Antibody variants against the spore protein Tlp

The antibody Fv studied here covers a helical surface, rich in acidic and polar side chains, on the small, acid-soluble spore protein Tlp from Paenibacillaceae.

Target sequence: MAKPDDRSDNVAKLKQMIANTQQNISQTKDYLKAHEDEISNKERSDLQNKNARRENSIDSFSSEIEDELQ

Starting design: VH: QVQLVQSGAEVKKPGASVKVSCKASGYTLTSYFIHWVRQAPGQGLEWMGRINPNYGRTKYAPRLQDRVTMTRDTSTSTVYMELSSLRSEDTAVYYCARQRNNYGFDYWGQGTTVTVSS VL: DVVMTQSPLSLPVTLGQPASISCKSSQSIDPNDLLTSLHWFQQRPGQSPRRLIYKISNRASGVPDRFSGSGSGTDFTLKISRVEAEDVGVYYCMQKYLTRATFGQGTRLEIK

Folding the sequences together gives this model.
Amino acid sequence: MAKPDDRSDNVAKLKQMIANTQQNISQTKDYLKAHEDEISNKERSDLQNKNARRENSIDSFSSEIEDELQ
Amino acid sequence: QVQLVQSGAEVKKPGASVKVSCKASGYTLTSYFIHWVRQAPGQGLEWMGRINPNYGRTKYAPRLQDRVTMTRDTSTSTVYMELSSLRSEDTAVYYCARQRNNYGFDYWGQGTTVTVSS
Amino acid sequence: DVVMTQSPLSLPVTLGQPASISCKSSQSIDPNDLLTSLHWFQQRPGQSPRRLIYKISNRASGVPDRFSGSGSGTDFTLKISRVEAEDVGVYYCMQKYLTRATFGQGTRLEIK
């Protein structure tokens, strides 16, 4: 019985989503470092929380890739 | 400031279960993943699995997936690793370790010795 | 499944001399591949492991500059330019791929 679905396309999309999310994490880290002396505690916390959500998205995409490659 | 403090040593009989705790301080538990790594006497490091404490999502090493459970309690900033159906070869030091992004494991717990003997 | 192979497994070194530890991965590790990463850890006698090198060549905070990492593809190296007494311990490479991690067997560094 043939394998019916095109999992290579799904994996490629998930890899691109990881790459895009990692770039956003990096840009936010660069912003936080560049503005270290002038950024408020609230803005720092909000941006760090946004990066935490991005890490969770990368984790979810990574788990989906592992599922597709089974 | 960042610390991972683990529960104390355990002595167990074959067939029992053990639950090891790892309490995080100096940071927000849900911002990092926690891995569990064990080391049998005189042996190397063996990865057991990890938990994303934000959602409780887990991935386990295939050799252990039928016997290992990882959980968390965000209100106490603590993660747990439970290993069931213990065998003598499960005698090891068990470590928790923190991970964020692809930067490896930056902080490790002090280790918990689990001894399984008849 | 990824397999990480270290050599040598035992490394006696004279104080003040260089040391080199090899790590080979069964899967290629591209530093531009965001799905994989390669790291080095040190475990001194009686202590927990600590991170030495992350992402092939980046020293962790507090790690002396006599430690360096290099490599590409499947072949990676940890170097200590001048071994000191405090460097005694076991050194592990680790590959993280997606959500999973795999350690090498470890290299025991001893002063002879």

Antibody residues are marked VH or VL, unmarked residues belong to the target, and numbering is sequential along each chain. Initially, VH centers on Asn56 and Asp59, while VL meets Lys15 to Gln22 and Ser62 to Glu66. All structures and outcomes come from prediction, not measurement. Each variant is built on and compared with the reference, the best design so far, and only improvements are carried forward.

Q: What do VH S31W and VL L98Q do together?

A: Predicted binding is reduced. In the reference, VH Ser31 grazes Ala52 and VL Leu98 rests against Ser62, Ile65 and Glu66. Polar glutamine may suit that patch less well, but the variant cannot be placed reliably, so the cause is uncertain.

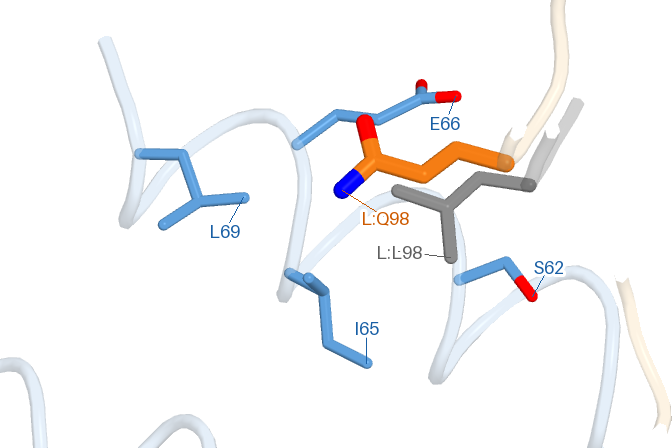
VL L98Q overlaid on the reference pose near Ser62, Ile65, Glu66 and Leu69, with the old side chain gray, the new orange and the target blue. Throughout, dashed lines are the polar contacts of just the one model drawn; a bond that most other predictions lack is treated as absent in the text.

Q: How does VH F33P fare?

A: It brings a large predicted gain and becomes the reference. Proline lies against Asp59, as phenylalanine did. The VH Thr30 backbone now hydrogen-bonds to Asn56 and VH Arg100 forms a salt bridge with Glu55, although VH Tyr55 leaves Asn56 and VH Arg57 leaves Asp59. The smaller, rigid residue may help the loops settle against the helix.

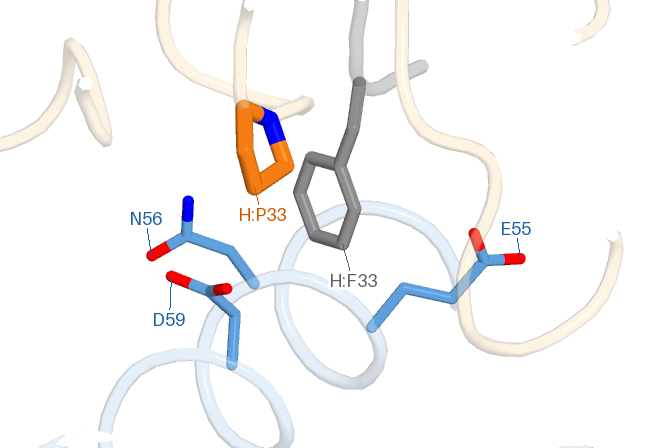
VH F33P beside Glu55, Asn56 and Asp59.

Q: What follows from VH N101W with VL Y97E?

A: Predicted affinity decreases. Tryptophan trades a hydrogen bond to Gln22 for packing across Gln22, Glu55 and Ile58. VL Glu97 only brushes Glu66, but brings like charges together, which may contribute to the loss.

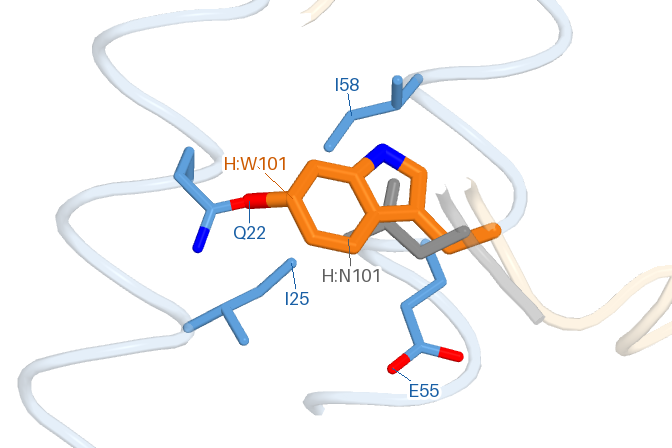
VH N101W beside Gln22, Ile25, Glu55 and Ile58.

Q: How does VH S31T with VL L98T compare?

A: The pair is predicted to impair binding. VH Thr31 gains contact with Ala52 and a backbone hydrogen bond to Asn56. VL Thr98 hydrogen-bonds to Glu66 but loses Ile65, which VL Leu35 now touches. The new polar contacts may not repay the loss of leucine's hydrophobic surface.

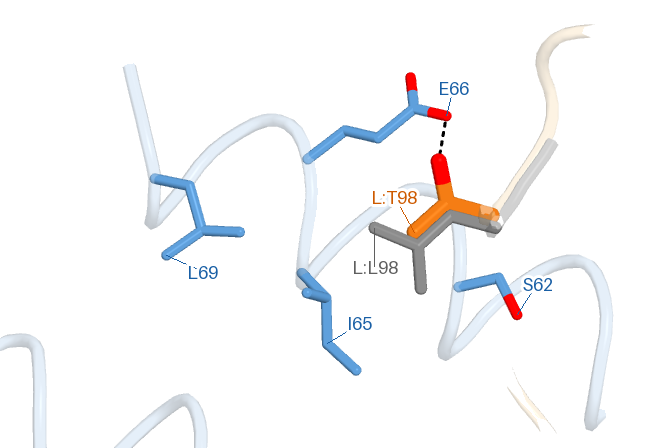
VL L98T near Ser62, Ile65, Glu66 and Leu69.

Q: What is the effect of VH N54H and VH Y103M?

A: Predicted binding is essentially unchanged. Histidine gives up the hydrogen bond to Asn56, suggesting that it is dispensable, while methionine, like the tyrosine before it, hardly reaches Lys29.

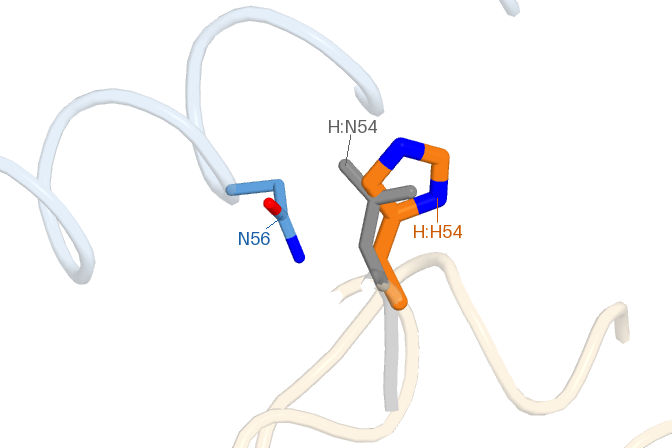
VH N54H next to Asn56.

Q: What happens with VH Q99N and VH N101Y?

A: Predicted binding is improved, and both replacements enter the reference. VH Asn99 loses a faint contact with Asp59. VH Tyr101 gives up the Gln22 hydrogen bond but spreads across Gln22, Glu55 and Ile58. Nearby, VH Tyr32 settles against Ala52 and Glu55, and the VH Ser31 backbone bonds to Asn56. Tryptophan covered the same residues, so the different outcome may reflect ring size or the accompanying replacements.

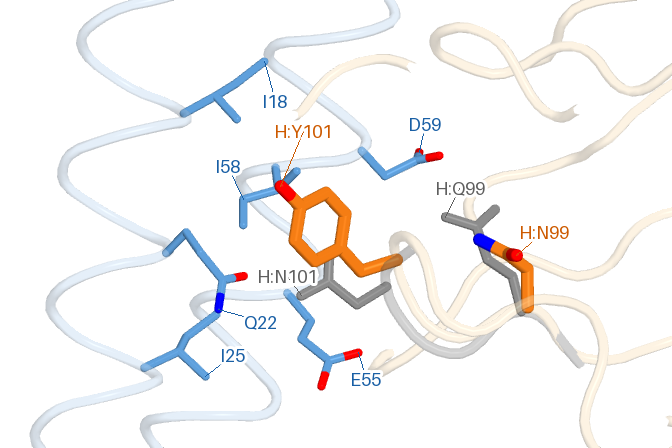
VH N101Y and VH Q99N with Ile18, Gln22, Ile25, Glu55, Ile58 and Asp59.

Q: How do VH Y32L and VL L35Q fare?

A: They give a predicted loss. VH Leu32 still meets Ala52 and Glu55, and VL Gln35 still meets Lys15. VH Asn54 loses its bond to Asn56, but that seemed dispensable earlier, so the contacts explain little.

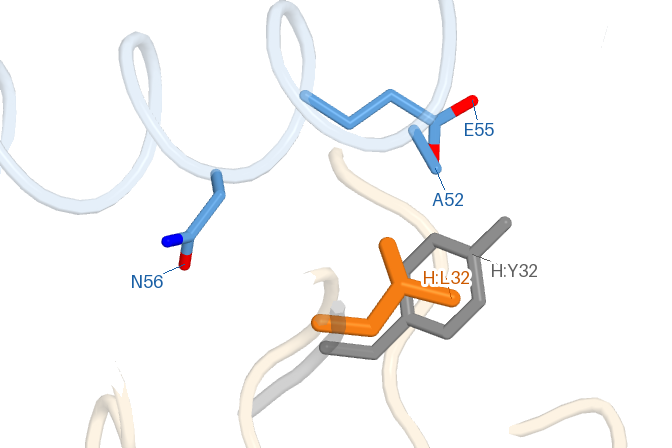
VH Y32L beside Ala52, Glu55 and Asn56.

Q: What does VH R100T do?

A: Predicted affinity decreases sharply. The salt bridge to Glu55 gives way to simple packing, and VH Tyr101 slips off that glutamate. VH Ser31 and VH Asn54 lose their bonds to Asn56. A new salt bridge from VH Arg57 to Asp67 apparently cannot compensate.

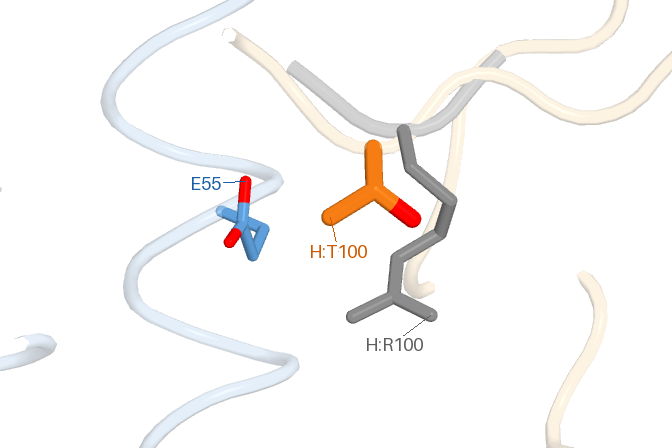
VH R100T next to Glu55.

Q: And VH R100S?

A: Predicted binding stays about level. Serine hydrogen-bonds to Glu55, VH Ser31 now pairs with Asn56 backbone to backbone, and VH Asn52 bonds to Ser60. Lost charge alone therefore cannot explain the threonine result; keeping a polar bond to Glu55 may matter more.

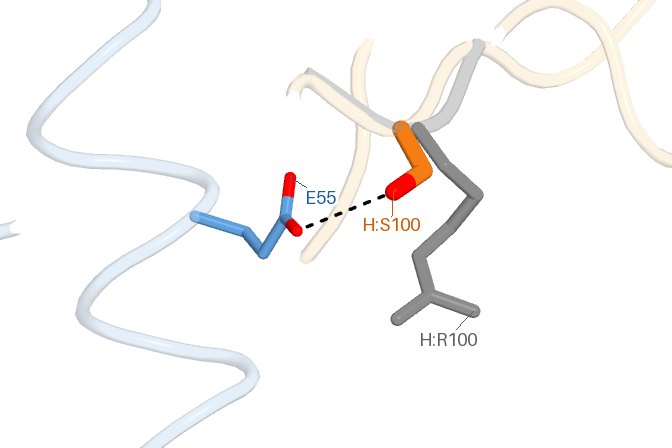
VH R100S next to Glu55.

Q: What comes of VH S31F with VL Y97H?

A: This variant is predicted to boost binding and becomes the reference. VH Phe31 keeps the backbone bond to Asn56 and adds packing against Asn49 and Ala52, while the VH Tyr101 backbone bonds to Glu55. VL His97 remains peripheral, near Glu66. The extra surface covered by phenylalanine is a plausible cause, though neither replacement is tested alone.

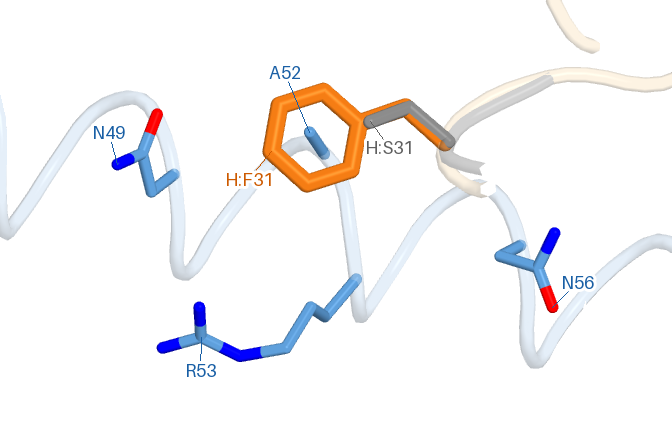
VH S31F beside Asn49, Ala52, Arg53 and Asn56.

Q: How does VH R100W with VL L98K compare?

A: Predicted binding is greatly reduced. Tryptophan exchanges the Glu55 salt bridge for a hydrogen bond, and lysine loses leucine's contact with Ile65. VH Phe31 and VH Asn54 also lose their bonds to Asn56. Bulk at one site, charge beside a hydrophobic residue at the other, or both could be responsible.

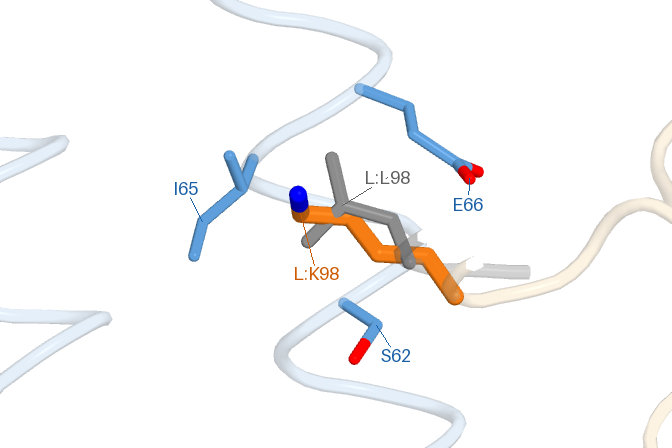
VL L98K near Ser62, Ile65 and Glu66.

Q: What is the effect of VH R57K?

A: Predicted affinity holds steady. Lysine preserves the salt bridge to Asp67, so either positive side chain seems to serve, even though VH Tyr101 loses its backbone bond to Glu55.

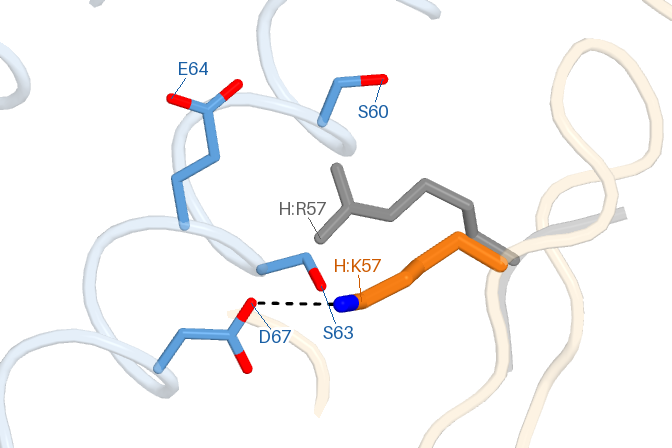
VH R57K near Ser60, Ser63, Glu64 and Asp67.

Q: What do VL L35F and VL R100Q do?

A: They leave predicted binding about the same. Phenylalanine covers Lys15 and Ile18 as leucine did, and glutamine replaces a Glu66 salt bridge with a hydrogen bond. VH Lys59 loses its bridges to Glu66 and Asp67, suggesting that these charge pairs are not essential.

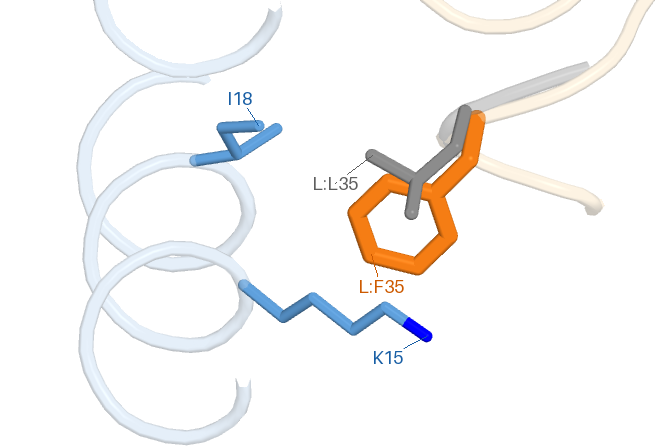
VL L35F beside Lys15 and Ile18.

Q: How does VH N54S fare?

A: There is no clear predicted gain or loss. The shorter serine gives up both the hydrogen bond and the packing with Asn56, so this side chain probably contributes little.

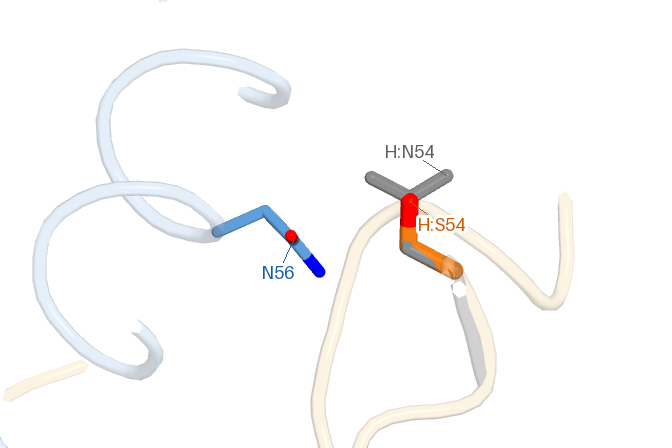
VH N54S next to Asn56.

Q: What happens with VL N32D?

A: Predicted binding is effectively unchanged. Neither side chain makes lasting contact with the target, which probably explains why the added negative charge is tolerated.

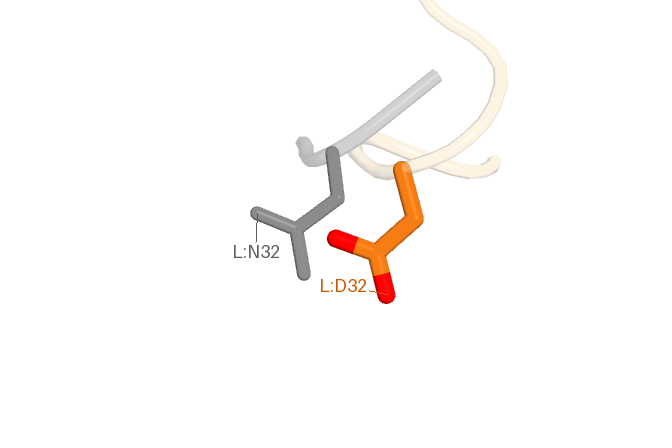
VL N32D, with no target residue close enough to draw.

Q: What follows from VH F31G with VH R57L?

A: Together they are predicted to diminish binding. Glycine loses the packing against Asn49 and Ala52 and the backbone bond to Asn56, while leucine cannot form the Asp67 salt bridge. VH Arg100 also approaches the like-charged Lys29. Either replacement could account for the decline.

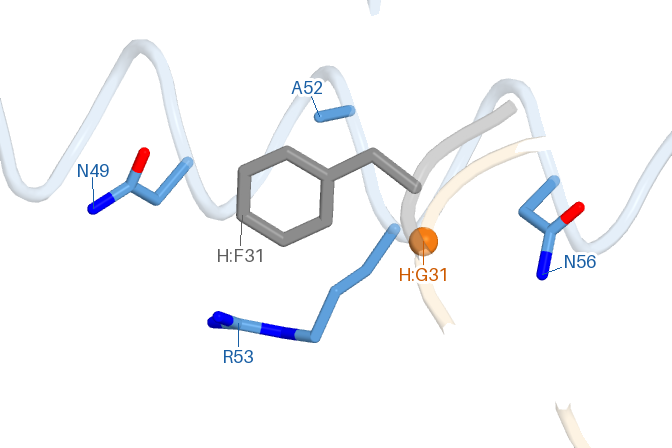
VH F31G beside Asn49, Ala52, Arg53 and Asn56.

The best design carries VH S31F, F33P, Q99N and N101Y with VL Y97H. Its interface is confidently modelled, with a large predicted gain over the start.

Final design: VH: QVQLVQSGAEVKKPGASVKVSCKASGYTLTFYPIHWVRQAPGQGLEWMGRINPNYGRTKYAPRLQDRVTMTRDTSTSTVYMELSSLRSEDTAVYYCARNRYNYGFDYWGQGTTVTVSS VL: DVVMTQSPLSLPVTLGQPASISCKSSQSIDPNDLLTSLHWFQQRPGQSPRRLIYKISNRASGVPDRFSGSGSGTDFTLKISRVEAEDVGVYYCMQKHLTRATFGQGTRLEIK

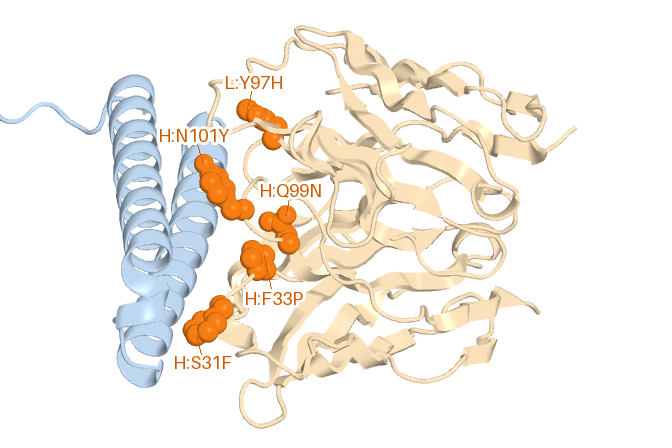
The final complex, with the target pale blue, the binder pale orange and the changed side chains as orange spheres.

The predictions favor a binder fitted closely around Glu55, Asn56 and Asp59. Proline at VH 33 has the clearest support. Phenylalanine at VH 31 and tyrosine at VH 32 and VH 101 supply aromatic packing, and leucine at VL 98 reaches Ile65, although the evidence for these comes from paired replacements. VH 100 favors arginine or serine bonded to Glu55. VH Arg50, VH Asn52 and VL Thr99 make polar contacts with Asp59, Asn56 and Glu66, respectively, but are untested. VH 57 accepts either arginine or lysine, and VH 54 and VL 32 tolerate change. The predictions argue against threonine at VH 100 and, less directly, against tryptophan there, glycine at VH 31, an acid at VL 97, and polar or charged side chains at VL 98.